Client: My target is a thioredoxin-like protein from Polychytrium aggregatum, and my binder is an antibody Fv.

Target sequence: MAEAFVKTTVESHTVVVFGKSHCPYTQKAKKLLADAGIKFHQVDLDTMDTGAAIQTFLETSTNLKGVPNVWVKDKHFGDDGDVEEQVQKDKSFFV

Starting design: VH: QVQLVQSGAEVKKPGASVKVSCKASGYTFEDYIIVWVRQAPGQGLEWMGDLNVDRGRGFYSENFKGRVTMTRDTSTSTVYMELSSLRSEDTAVYYCARGPLDDLLLDHWGQGTLVTVSS VL: DIQMTQSPSSLSASVGDRVTITCQASQDIYNRLSWYQQKPGKAPKLLIYYADRLEDGVPSRFSGSGSGQDYTLTISSLQPEDFATYYCLQFLNLPLTFGQGTKLEIK

Predicted complex (target, then binder):
Amino acid sequence: MAEAFVKTTVESHTVVVFGKSHCPYTQKAKKLLADAGIKFHQVDLDTMDTGAAIQTFLETSTNLKGVPNVWVKDKHFGDDGDVEEQVQKDKSFFV
Amino acid sequence: QVQLVQSGAEVKKPGASVKVSCKASGYTFEDYIIVWVRQAPGQGLEWMGDLNVDRGRGFYSENFKGRVTMTRDTSTSTVYMELSSLRSEDTAVYYCARGPLDDLLLDHWGQGTLVTVSS
Amino acid sequence: DIQMTQSPSSLSASVGDRVTITCQASQDIYNRLSWYQQKPGKAPKLLIYYADRLEDGVPSRFSGSGSGQDYTLTISSLQPEDFATYYCLQFLNLPLTFGQGTKLEIK
């Protein structure tokens, strides 16, 4: 189900970006990470039949509405604004 | 019925600041982003920035970087846009509009607030 | 930044005419384009989103088409109330960018 998918995905990758293809804030987060040389796994919820259920689970379990929803080292991290702040502060956090 | 009601017209001198309010009703305030767009007399539309209402975080156009701040008060369902160091070219109608969190299609707009900057 | 180029800048047409307005993006925007109508002294109004989806309450004479970089707004039978300026907006990437507008005058 959605919870199992999220758990498996975030356990398998250091940085996970749950987003939507062609969402401006998802694109911003991905660009910030890429420009900083940080590898990440992207999940585009709008391309998946289960995407709406996954987004609902993420929103209720993290209290973060919308996308991007970013996870680092198996823990919920934040959105594109949190990525921007952390990259400016200390990008080694994501490794 | 979704409504965005903005504060009244303002006349300012160069170097001053202006704070325009945008009061939302008829929907769940935190489920949408508020976008600010301005229009100088006889000109097109210019994006100024947007505010994620739930997070209270703004993202601003480079054209206004350092001069614009967007905030909200969730208890009154009101968003504010403050523009500082006003110049005569800041004379415009300022609009708030709402968009969905994940897509910025601007489905409802405030009535506009005329800000006139004169020496 | 994505540049949006609208054509024409202005046009005059008669009631009943078919009118087309175009927007060209400087790169693919994957149908992340919306069309707005603005009447004098009024706020813009959403007409079309995702390039071809009609907003609720908008008359069916309005339609959108296109893909990639090239998008079109069509009014199939122009009405007197359609006198306005029309804007496209790309919402693929920040900063959001509008076309410069098309002023439509009705004779």

How does it sit?

Consultant: All structures and outcomes here are computed predictions, and real binding may differ. Numbering runs sequentially along each chain, not by an antibody scheme.

VH I33, D50 and L104 and VL L94 gather around target Y25, while VL Y30, R32 and L92 meet target H22. In CDR-H2, VH R55 and R57 face an acidic patch of target D79, D82 and E85, and VH F59 rests against target K28. VH D31 and L101 reach target K65, and VH D102 lies by target K20, Q55 and V67.

Client: What does R to M at position 32 of VL do?

Consultant: Predicted binding is unchanged. Methionine lies against target H22 as arginine does. VL Y30 and L92 lose touch with that histidine, but VH D103 and VL Y50 pick it up, which may even things out.

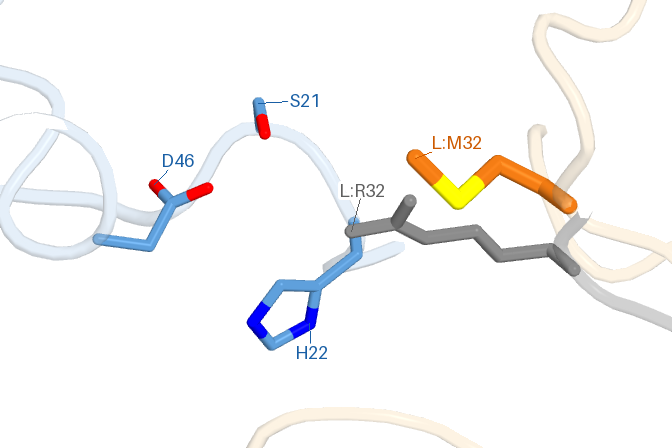
VL R to M at position 32 near target S21, H22 and D46, with the old side chain gray, the new one orange and target residues blue. Here and below, any dashes link polar atoms that lie close in one sampled model; the description keeps to bonds found in a majority of the models.

Client: And D to E at position 107 of VH?

Consultant: It ranks about the same. Neither acid at this CDR-H3 position keeps a lasting hold on the target, so the extra length seems to have little to act on.

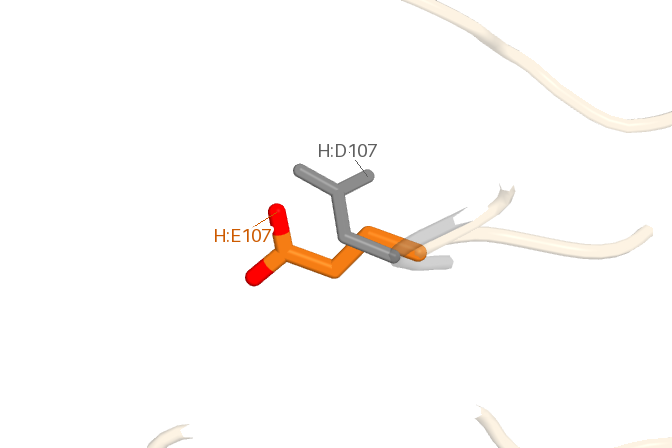
VH D to E at position 107, with no target residue close enough to draw.

Client: What about D to L at position 50 of VH?

Consultant: That is predicted to impair binding severely. The aspartate in CDR-H2 touches target Y25 and hydrogen-bonds to it. With leucine, the complex cannot be placed reliably, so its contacts are unknown. A plausible reading is that the tyrosine needs a polar partner here.

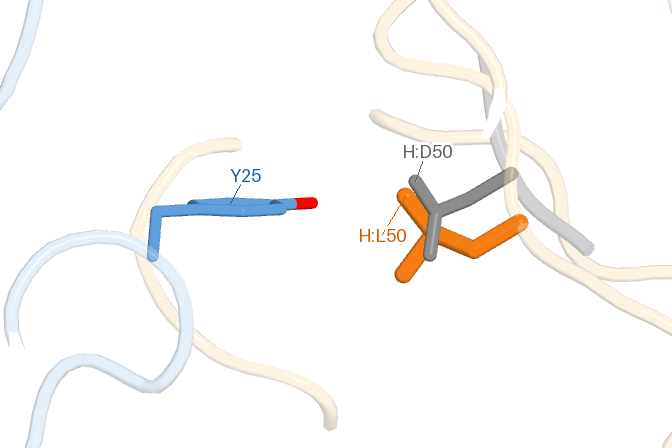
VH D to L at position 50, with target Y25.

Client: How does R to Q at position 32 of VL fare?

Consultant: Predicted binding stays level. Glutamine also rests on target H22, with VL Y50 joining in as VL Y30 and L92 drop away. Since methionine and glutamine both serve, the positive charge looks dispensable in this setting.

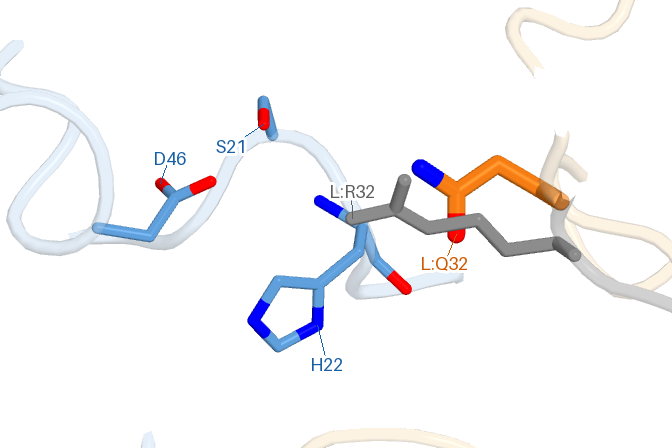
VL R to Q at position 32, with target S21, H22 and D46.

Client: Suppose the mutation is L to A at position 101 of VH.

Consultant: The design ranks worse. Leucine leans on target K65, whereas alanine only grazes target Y25. Next door, VH D102 loses its hydrogen bond to target Q55 and its packing against V67. A larger side chain may help hold CDR-H3 in place.

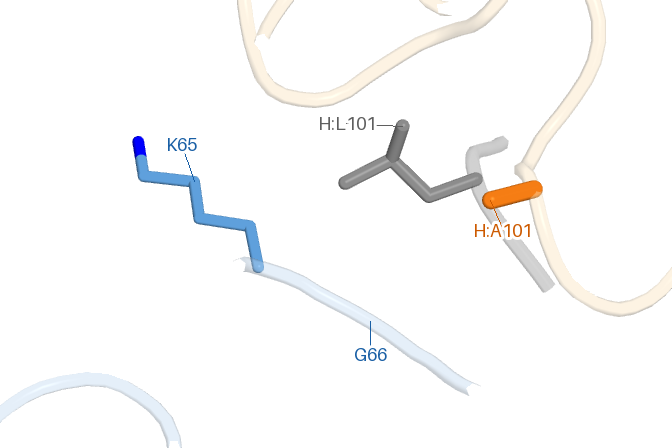
VH L to A at position 101, with target K65 and G66.

Client: What happens with D to I at position 102 of VH?

Consultant: Predicted binding is weaker. Aspartate forms a salt bridge with target K20 and hydrogen bonds to Q55 and the backbone of V67. Isoleucine still touches K20 and V67, but its hydrocarbon side chain cannot make those bonds, which probably accounts for the drop.

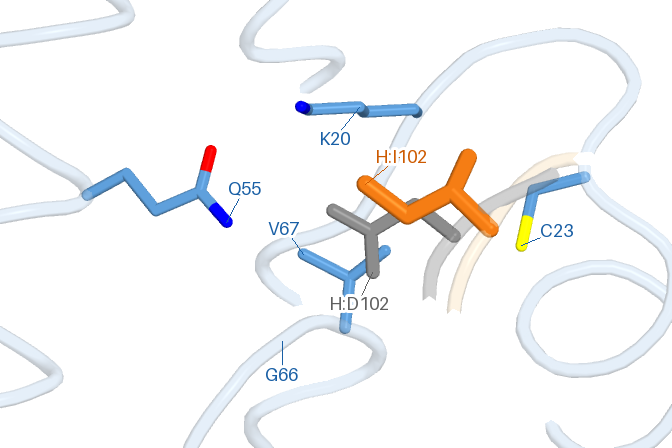
VH D to I at position 102, with target K20, C23, Q55, G66 and V67.

Client: And D to S at position 54 of VH?

Consultant: It ranks alongside the reference. The aspartate in CDR-H2 only brushes target N63 and K65, and serine makes no persistent contact, so little is given up or gained.

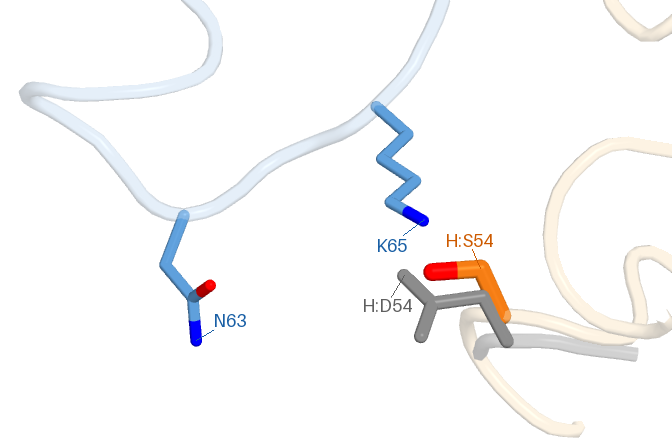
VH D to S at position 54, with target N63 and K65.

Client: What about L to I at position 101 of VH?

Consultant: Predicted binding is unchanged. Isoleucine sits against target K65 just as leucine does. Unlike alanine it keeps the bulk, and the different branching appears not to matter.

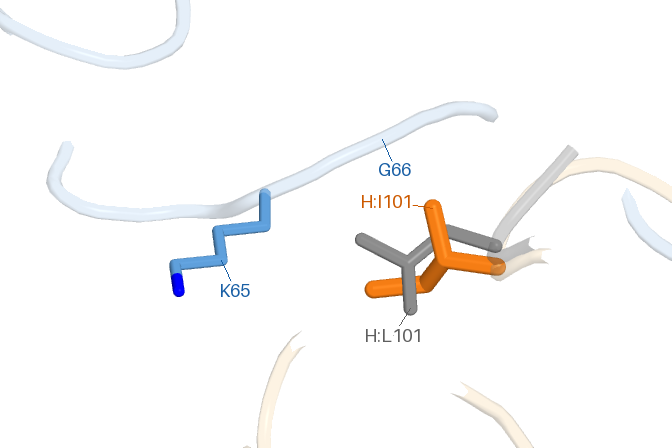
VH L to I at position 101, with target K65 and G66.

Client: How about R to G at position 55 of VH?

Consultant: That ranks far worse. Arginine lies along target L64 and forms a salt bridge with D79, and the glycine design yields no trustworthy arrangement to inspect. Glycine removes both reach and charge and may loosen CDR-H2, though these effects cannot be separated.

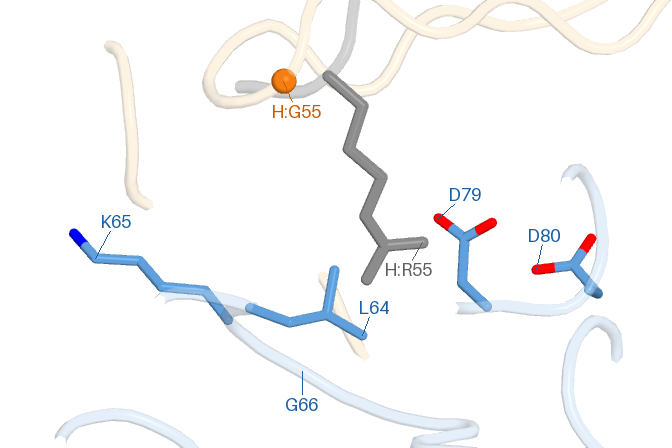
VH R to G at position 55, with target L64, K65, G66, D79 and D80.

Client: What does L to V at position 92 of VL do?

Consultant: It is predicted to improve binding, and this design becomes the reference. Valine keeps the contact with target H22, and nearby VL L94 gains one with target K28. Perhaps the shorter side chain lets CDR-L3 settle more closely.

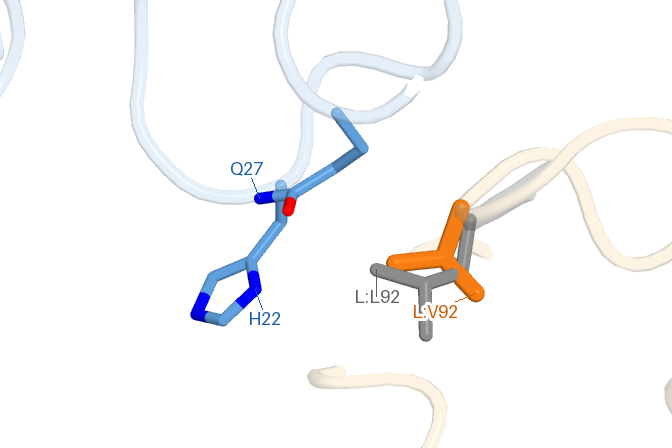
VL L to V at position 92, with target H22 and Q27.

Client: With VL V92 carried forward, what about L to I at position 104 of VH?

Consultant: It ranks about the same. Both isomers rest against target Y25, and the ring seems to accept either hydrophobic shape from CDR-H3.

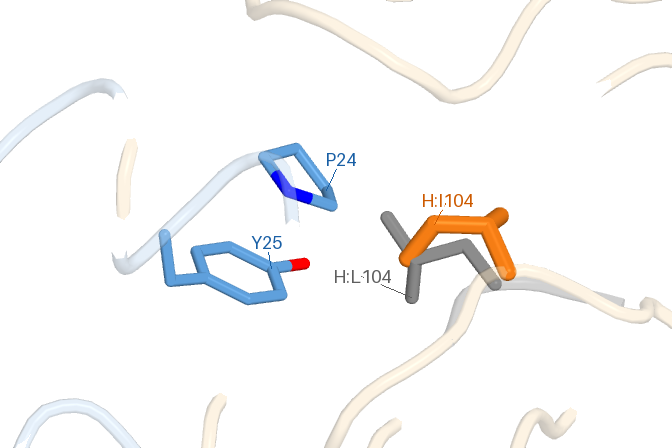
VH L to I at position 104, with target P24 and Y25.

Client: And Y to F at position 30 of VL?

Consultant: Predicted binding holds steady. Phenylalanine meets target H22 as tyrosine does, suggesting that the hydroxyl adds little to this CDR-L1 contact.

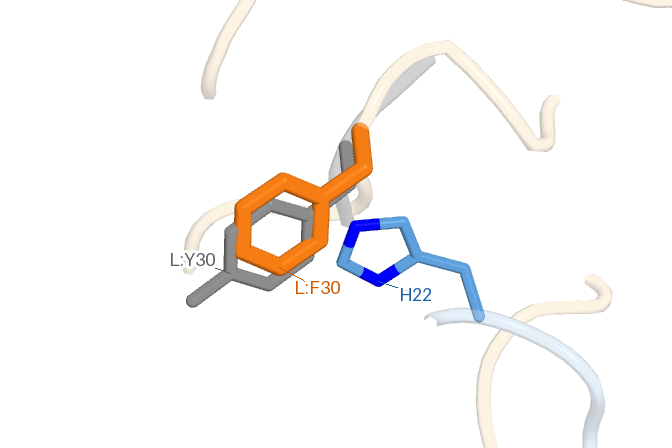
VL Y to F at position 30, with target H22.

Client: What comes of D to V at position 102 of VH?

Consultant: Predicted binding is reduced. Valine touches target C23 and V67 but gives up the salt bridge to K20 and the hydrogen bonds to Q55 and the V67 backbone. Together with isoleucine, it suggests that hydrophobic contact cannot replace this polar network.

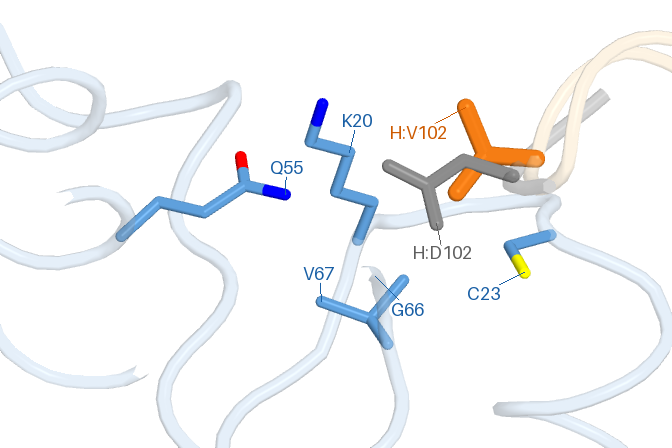
VH D to V at position 102, with target K20, C23, Q55, G66 and V67.

Client: How does F to Y at position 91 of VL fare?

Consultant: Its rank matches the reference. Either ring in CDR-L3 only skims target H22 and P24, and the added hydroxyl finds no evident partner on the target.

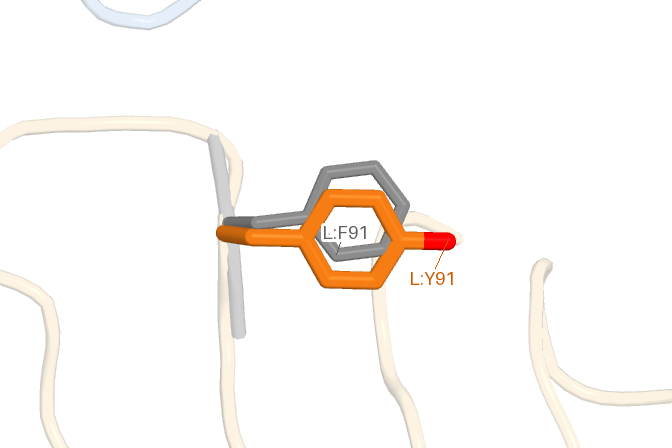
VL F to Y at position 91, with no target residue close enough to draw.

Client: What about L to K at position 101 of VH?

Consultant: Predicted binding is stronger, making this the new reference. Where leucine leans on target K65, lysine lies against target Y25 and forms salt bridges with D79 and D80. It likely keeps the bulk that alanine lacks while adding a charge suited to the acidic patch.

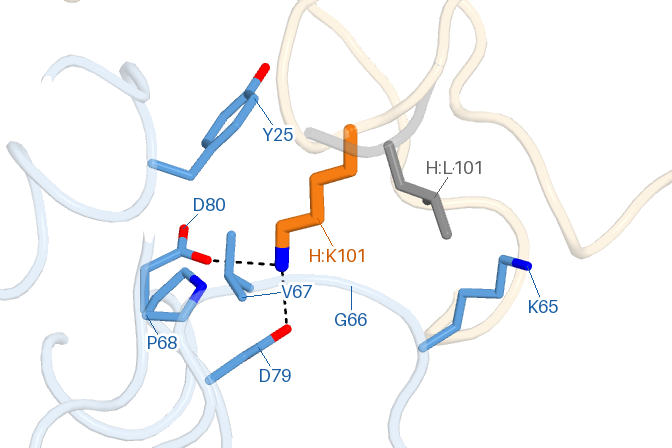
VH L to K at position 101, with target Y25, K65, G66, V67, P68, D79 and D80.

Client: With VL V92 and VH K101 in place, what does D to S at position 54 of VH do?

Consultant: This time it ranks better, and the design becomes the reference. Neither residue has a stable target contact, and VH D31 loses its salt bridge with target K65, so the contacts don't explain the gain. The same mutation is neutral in the starting design, so its effect may depend on the background.

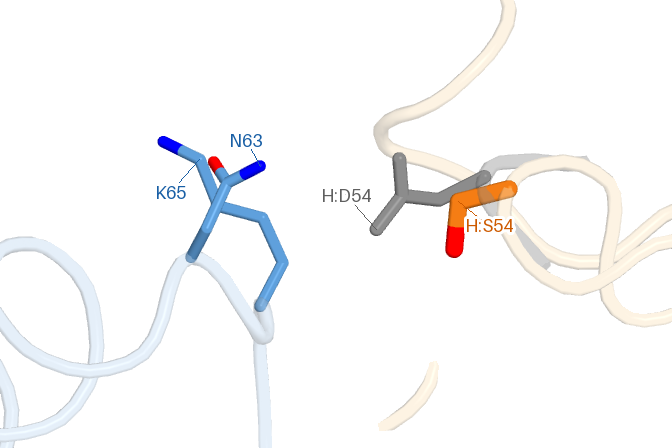
VH D to S at position 54, with target N63 and K65.

Client: And Y to D at position 30 of VL?

Consultant: That is predicted to impair binding. Aspartate lets go of target H22, and VL R32 loses a hydrogen bond to the backbone of target S21, although VH D31 regains its salt bridge with target K65. Since phenylalanine is tolerated, the missing ring is a likely cause, though the new charge may contribute.

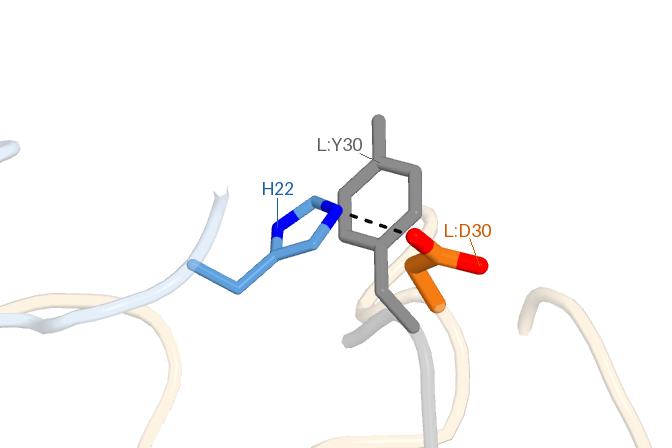
VL Y to D at position 30, with target H22.

Client: Which design is best overall?

Consultant: The one combining L to V at position 92 of VL, L to K at position 101 of VH and D to S at position 54 of VH. It ranks far better than the start, and its interface is predicted with confidence.

Final design: VH: QVQLVQSGAEVKKPGASVKVSCKASGYTFEDYIIVWVRQAPGQGLEWMGDLNVSRGRGFYSENFKGRVTMTRDTSTSTVYMELSSLRSEDTAVYYCARGPKDDLLLDHWGQGTLVTVSS VL: DIQMTQSPSSLSASVGDRVTITCQASQDIYNRLSWYQQKPGKAPKLLIYYADRLEDGVPSRFSGSGSGQDYTLTISSLQPEDFATYYCLQFVNLPLTFGQGTKLEIK

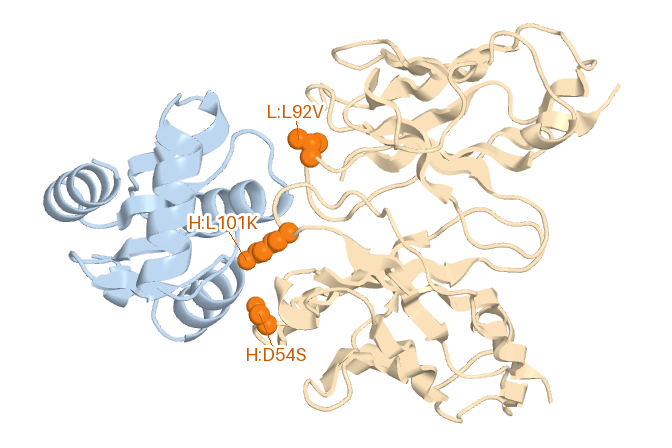
The whole final complex, with the target pale blue, the binder pale orange and the side chains that differ from the start as orange spheres.

Client: So what does this target want from a binder?

Consultant: The predictions favor long, positive side chains facing its acidic patch. VH R55 pairs with target D79 and D82, VH K101 with D79 and D80, and VH R57, never varied here, with D79, D82 and E85. They also favor aspartate at VH 50 for target Y25, and at VH 102 for target K20, Q55 and the V67 backbone.

Around target Y25, leucine or isoleucine serves at VH 104, with VL L94 alongside. At target H22, the preference is for an aromatic ring at VL 30 and valine over leucine at VL 92. VL 32 tolerates methionine or glutamine in the starting design, though its arginine reaches target S21 and D46 in the final one. Serine at VH 54 is favored once VL V92 and VH K101 are present.

The changes predicted to weaken binding, and so best avoided, are hydrophobic replacements for the aspartates at VH 50 and 102, glycine at VH 55, alanine at VH 101 and aspartate at VL 30.